Side-chain swaps in a nanobody against a bacterial DUF3574 domain-containing protein

The target is a bacterial DUF3574 domain-containing protein: MRRLAPLFILWAIACSSVLYVREQCDTLYFGTARPDGTSVTDAEWRQFVREVIEPHVPGFTQWAAQGEWKGKSEATHIVQIVHSAREQPPIAQMIAEYKQRFAQESVLHVRSIVWLQVR

The starting nanobody, numbered sequentially rather than by an antibody scheme: QVQLVESGGGLVQPGGSLRLSCAASRSISSFFSMGWYRQAPGKERESVASHYSTGSTYYADSVKGRFTISRDNAKNTVYLQMNSLKPEDTAVYYCTTIDLRTGEISWGQGTQVTVSS

Folding the sequences together gives this model.
Amino acid sequence: MRRLAPLFILWAIACSSVLYVREQCDTLYFGTARPDGTSVTDAEWRQFVREVIEPHVPGFTQWAAQGEWKGKSEATHIVQIVHSAREQPPIAQMIAEYKQRFAQESVLHVRSIVWLQVR
Amino acid sequence: QVQLVESGGGLVQPGGSLRLSCAASRSISSFFSMGWYRQAPGKERESVASHYSTGSTYYADSVKGRFTISRDNAKNTVYLQMNSLKPEDTAVYYCTTIDLRTGEISWGQGTQVTVSS
């Protein structure tokens, strides 16, 4: 009689390796307040997304939010990019372009590790 | 380190034209973006035009339809063709680059453009 333990081990290993893939989730917080008291407009934001983000990032999610920093509130555009560690989006470059175009001092960048499955 | 050498600035009458050049010490393919900023006395700096590694371009609203950015990859040079110049275009114009790999920003020394009668 063959032992069932070897077949059980092979089946369990194959099952676990297919369930979820470990990837990176980069979240970018683009504040809209300018030093001169004006704001980055929705038209200017759409132009930045079309010209800078879309050509370099094949898939991302964005939404509008309100940010609080040192007692100041501002409208904020959030961009979330899920990608493999081997396929790094040009985040530093996109942040540098945003800061240059809109006179921003900083952009908050949060990276997290995620386990995902596309169903 | 990238070195950026601007040229083509000068004095011109309103309605006139100038062509700025910026020669880079490295291939244009090594930049995420290459473009032009300007700063007038007593004013904040502003982005004027940019050429991206993707081939797309950006223009500030104040210059759309009057300025054209282009590049010559063989010469590692970006150009700003400035037409229908106005006194409001008077500024020091800076060539800028963003490194394709690191996002590091580099600046030229600037070239003066003066538009007056």

Every structure and outcome here is a computed prediction, with no measured affinity behind it.

The first candidate puts Y58Q+T102P into the starting nanobody, our initial reference, and shows a large loss in predicted affinity. In the reference, binder Y58 in CDR2 lies against target Q47 and R101, while binder T102 in CDR3 only grazes target A92 and Q93. The candidate has no reliable bound model, so the lost ring and a proline-constrained loop both remain suspects.

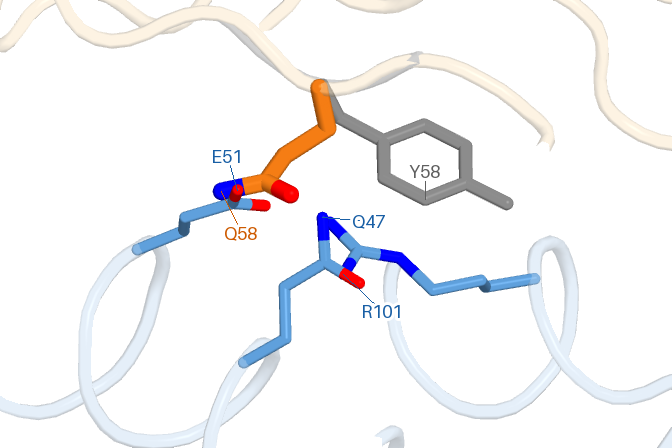
Y58Q overlaid on the reference near target Q47, E51 and R101, with the old side chain gray, the new one orange and target residues blue. Here and below, any dashes link polar atoms that lie close in one sampled model; the text goes by what most predictions agree on, which may be fewer bonds.

Introducing F32L+S53G impairs predicted binding. Binder F32 in CDR1 nestles among target V52, H56, P90, Q93 and M94, whereas leucine reaches only Q93 and E97. Binder S53 in CDR2 had little contact to lose, and binder Y52 picks up target E51. Poorer filling of the largely nonpolar pocket is a likely cause, though glycine may also loosen CDR2.

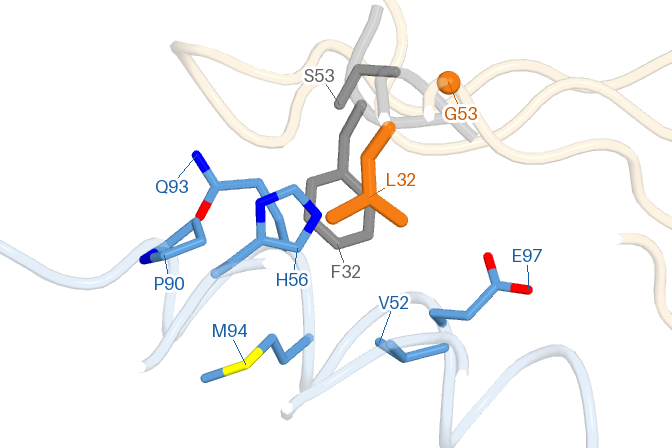
F32L+S53G with target V52, H56, P90, Q93, M94 and E97.

T57F makes modelled binding about the same and is not kept. Threonine and phenylalanine at this CDR2 position both merely brush target E51, so the ring apparently has little to bury itself against. Neighboring binder Y58 gains contact with E51, to no clear benefit.

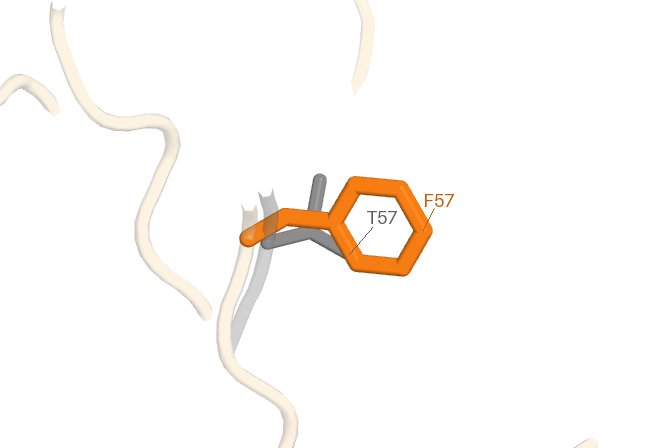
T57F, with no target residue near enough to draw.

The predicted effect of T54Y is positive, and this candidate becomes the reference. Binder T54 in CDR2 rested only on target P55. Tyrosine spreads across target E51, P55 and H56 and hydrogen bonds to the E51 backbone, so its longer reach and polar tip probably explain the gain. Elsewhere, binder E44 meets target D36 and binder W107 meets target Q100, while binder F32 and Y52 lose target V52.

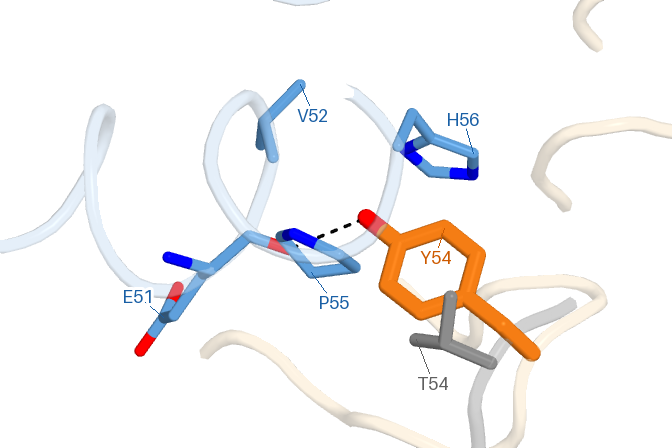
T54Y with target E51, V52, P55 and H56.

Relative to this reference, F32V+Y54F greatly weakens the predicted association. Valine is much shorter than the ring that lay against target H56, P90 and Q93, and phenylalanine lacks tyrosine's hydroxyl for bonding to the target E51 backbone. Either could matter, but the candidate cannot be placed dependably enough to tell.

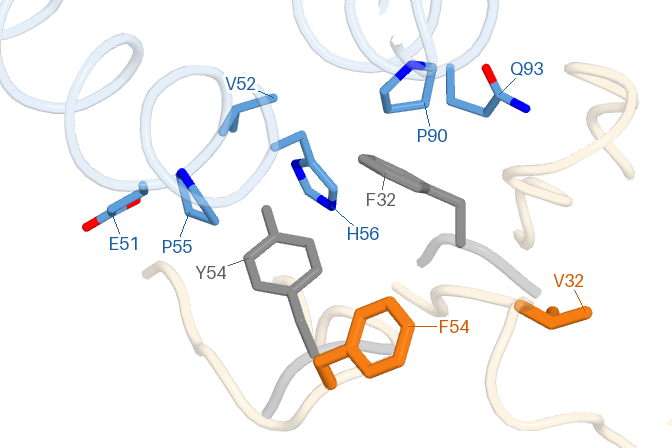
F32V+Y54F overlaid on the reference, with target E51, V52, P55, H56, P90 and Q93.

With Y52L+Y54R, binding is expected to strengthen, and both swaps enter the reference. Binder L52 gives up tyrosine's hydrogen bonds to target E97 and R101 for nonpolar contact with target V52. Binder R54 lies along target P55 and H56, hydrogen bonding to the P55 backbone and to H56. Binder F32 regains target V52, and binder S50 now bonds to target E97, perhaps replacing what tyrosine supplied.

The gain comes despite binder D61 approaching the like-charged target E44, and despite lost contacts from binder E44, Y58 and W107. Neither swap can be credited alone.

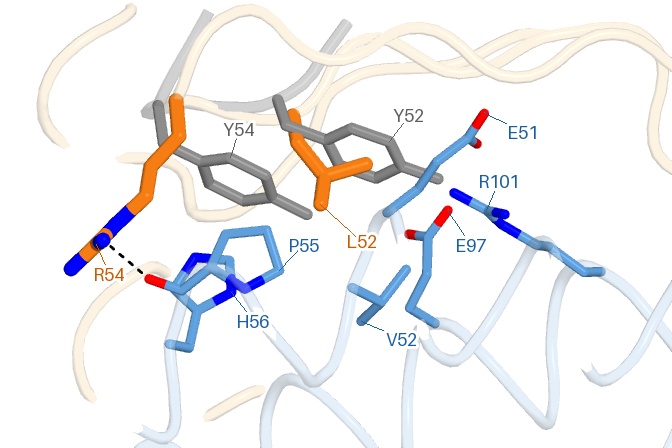
Y52L+Y54R with target E51, V52, P55, H56, E97 and R101.

After R54Y+G103E, the binder shows a steep drop in predicted affinity. The restored tyrosine covers target E51, P55 and H56 and bonds to the E51 and V52 backbones. In CDR3, binder E103 presses on target A92, which glycine only skimmed. Binder R101 loses its backbone hydrogen bond to target Q93, and binder I105 leaves target Q100. Since tyrosine served well earlier, I suspect glutamate displaces CDR3, but the swaps are not separated.

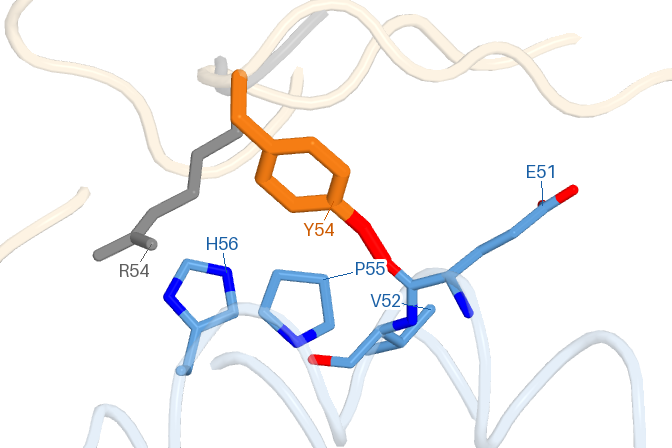
R54Y with target E51, V52, P55 and H56.

Introduced together, F32L+S50K severely impair modelled binding. Binder K50 turns serine's hydrogen bond with target E97 into a salt bridge and also bonds to target Q100. However, binder L32 retains only target Q93 from the pocket, and binder R54 no longer lies against target H56. The added polar contacts seem unable to pay for the lost packing, and lysine's bulk may carry its own cost.

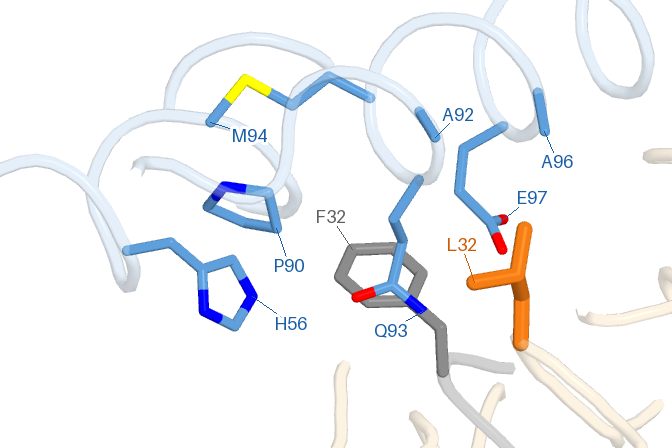
F32L with target H56, P90, A92, Q93, M94, A96 and E97.

F32W+L100T makes predicted binding much weaker, leaving no trustworthy bound arrangement. Tryptophan may crowd the pocket that binder F32 fills. Binder L100 in CDR3 bonds to target Q93 through its backbone, which threonine could preserve in principle, although a beta-branched residue might reshape the loop.

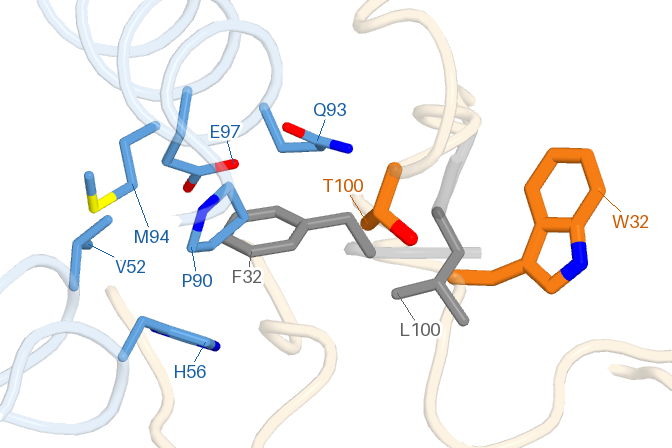
F32W+L100T overlaid on the reference, with target V52, H56, P90, Q93, M94 and E97.

The computed effect of F32W+I105Q is negative. Here tryptophan does sit against target H56, P90, Q93 and M94, but misses V52. In CDR3, binder Q105 keeps isoleucine's contact with target A96 and exchanges packing against target Q100 for a hydrogen bond. The larger ring may fit less well, or the polar replacement may be a poor trade.

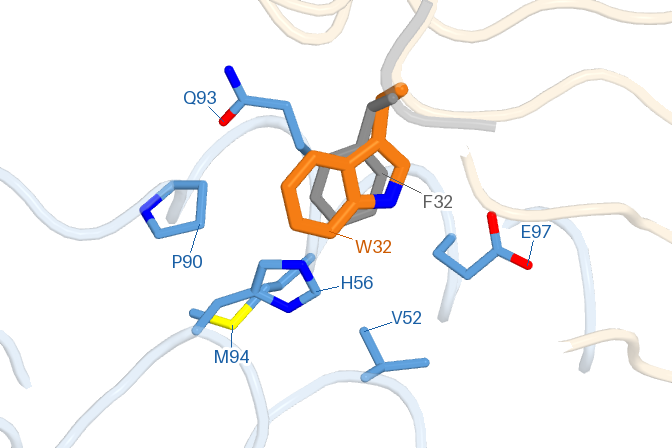
F32W with target V52, H56, P90, Q93, M94 and E97.

Relative to the reference, L52V leaves the predicted association essentially unaltered, so leucine stays. Leucine touches target V52, while the shorter valine touches target E97 instead. This position seems to accept either aliphatic side chain.

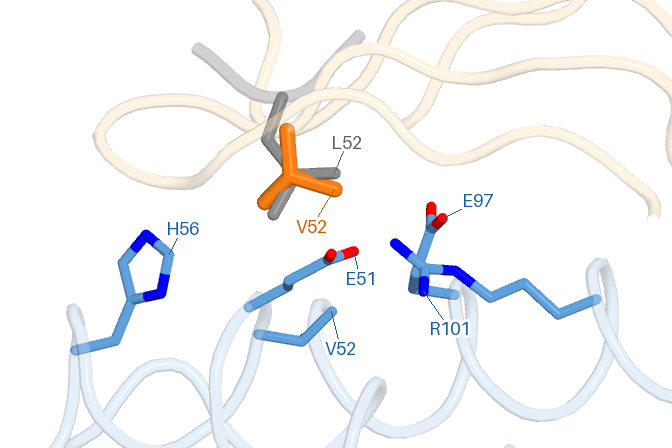
L52V with target E51, V52, H56, E97 and R101.

When F32D+Y58Q is applied, binding is expected to weaken sharply. No credible complex emerges, so only the old contacts offer clues. Aspartate would bring a charge among target V52, P90 and M94, and glutamine removes the binder ring that lay against target R101.

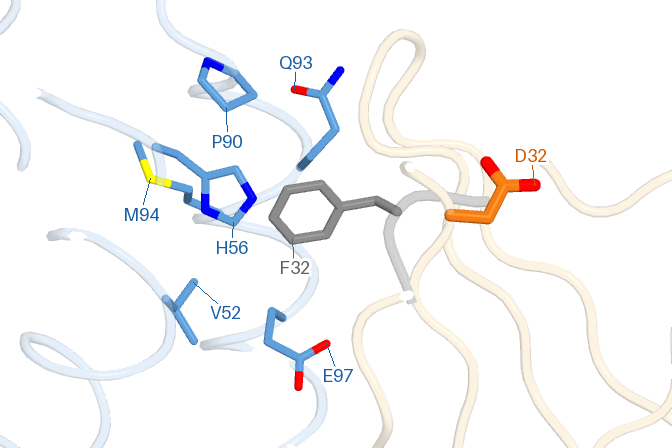
F32D overlaid on the reference, with target V52, H56, P90, Q93, M94 and E97.

After S50L alone, the binder suffers a large loss in predicted affinity. Leucine cannot make serine's hydrogen bond to target E97, and it puts greasy bulk beside that carboxylate. The starting design managed without this bond, so crowding may be the bigger problem, though there is no reliable model of the candidate to confirm it.

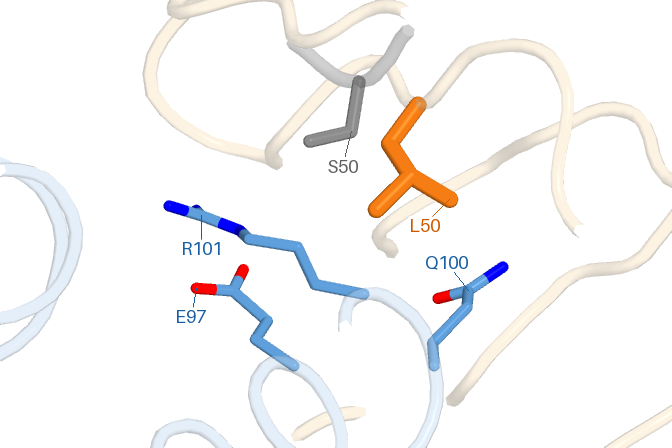
S50L with target E97, Q100 and R101.

Introducing F32S+L100Q badly impairs predicted binding, and the binder's placement is again uncertain. Serine is presumably too small and polar to replace phenylalanine against target V52, P90 and M94. Whether binder Q100 keeps leucine's backbone bond to target Q93 is unknown.

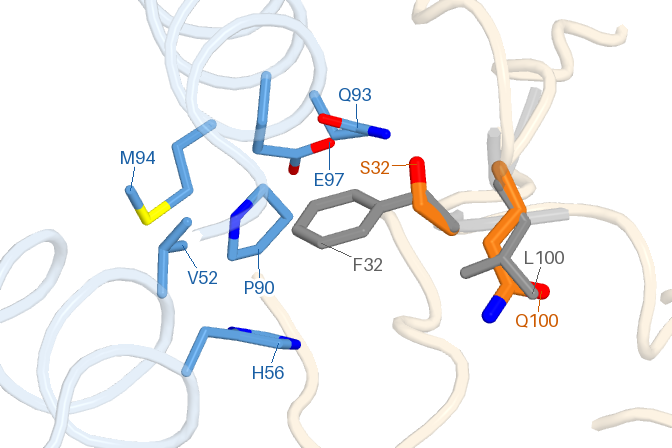
F32S+L100Q overlaid on the reference, with target V52, H56, P90, Q93, M94 and E97.

R54S+Y58R makes computed binding far weaker. Serine probably cannot match arginine's reach to target P55 and H56, and binder R58 would put a positive charge where tyrosine met target R101. Both explanations are inferred from the reference, because this candidate yields no convincing complex.

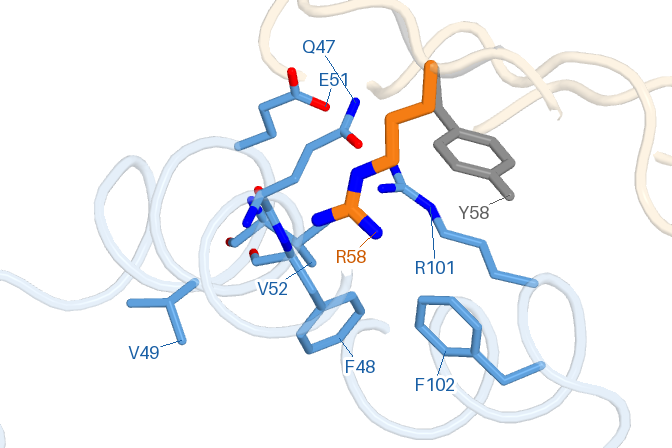
Y58R overlaid on the reference, with target Q47, F48, V49, E51, V52, R101 and F102.

With S53D+I105V, binding is predicted to strengthen, and both swaps are kept. Binder S53 had no consistent partner, whereas aspartate hydrogen bonds to target H56, a natural pairing of carboxylate and imidazole. Binder V105 only skims target A96 and Q100, where isoleucine sat firmly. The new bond is the more obvious explanation, but neither swap is tested alone.

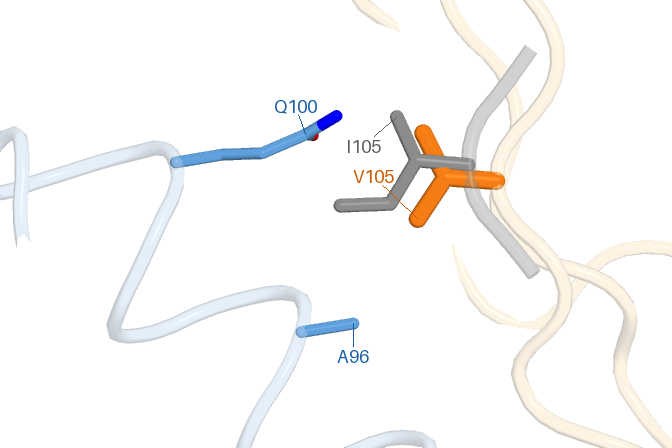
I105V with target A96 and Q100.

That candidate is the best overall, carrying Y52L+S53D+T54R+I105V, with a confidently modelled interface and far better predicted binding than the start: QVQLVESGGGLVQPGGSLRLSCAASRSISSFFSMGWYRQAPGKERESVASHLDRGSTYYADSVKGRFTISRDNAKNTVYLQMNSLKPEDTAVYYCTTIDLRTGEVSWGQGTQVTVSS

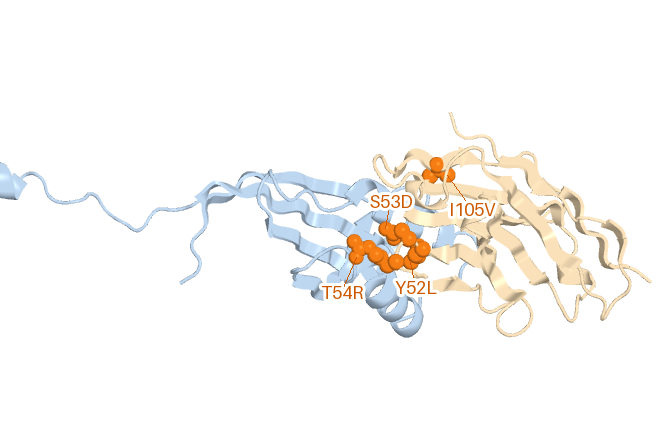
The final complex, with the target pale blue, the binder pale orange and side chains that differ from the start as orange spheres.

For this target, the predictions favor phenylalanine at binder position 32, filling the pocket of target V52, H56, P90, Q93 and M94. Every candidate replacing it fares worse, although each also carries another swap. In CDR2 they favor a small serine at 50, joining binder S33 in bonding to target E97, and leucine or valine at 52. They also favor a long, hydrogen-bonding side chain at 54 over target P55 and H56, probably helped by aspartate at 53, with binder Y58 retained against target R101.

In CDR3, the favored design keeps binder I98 against target Q93, A96 and E97, and the backbones of binder L100 and R101 bonded to target Q93. The predictions argue against bulk at binder position 50 and, less certainly, against changing binder L100, T102 or G103. They give no reward for a ring at binder position 57, and they disfavor trading the F32 pocket for extra polar contacts.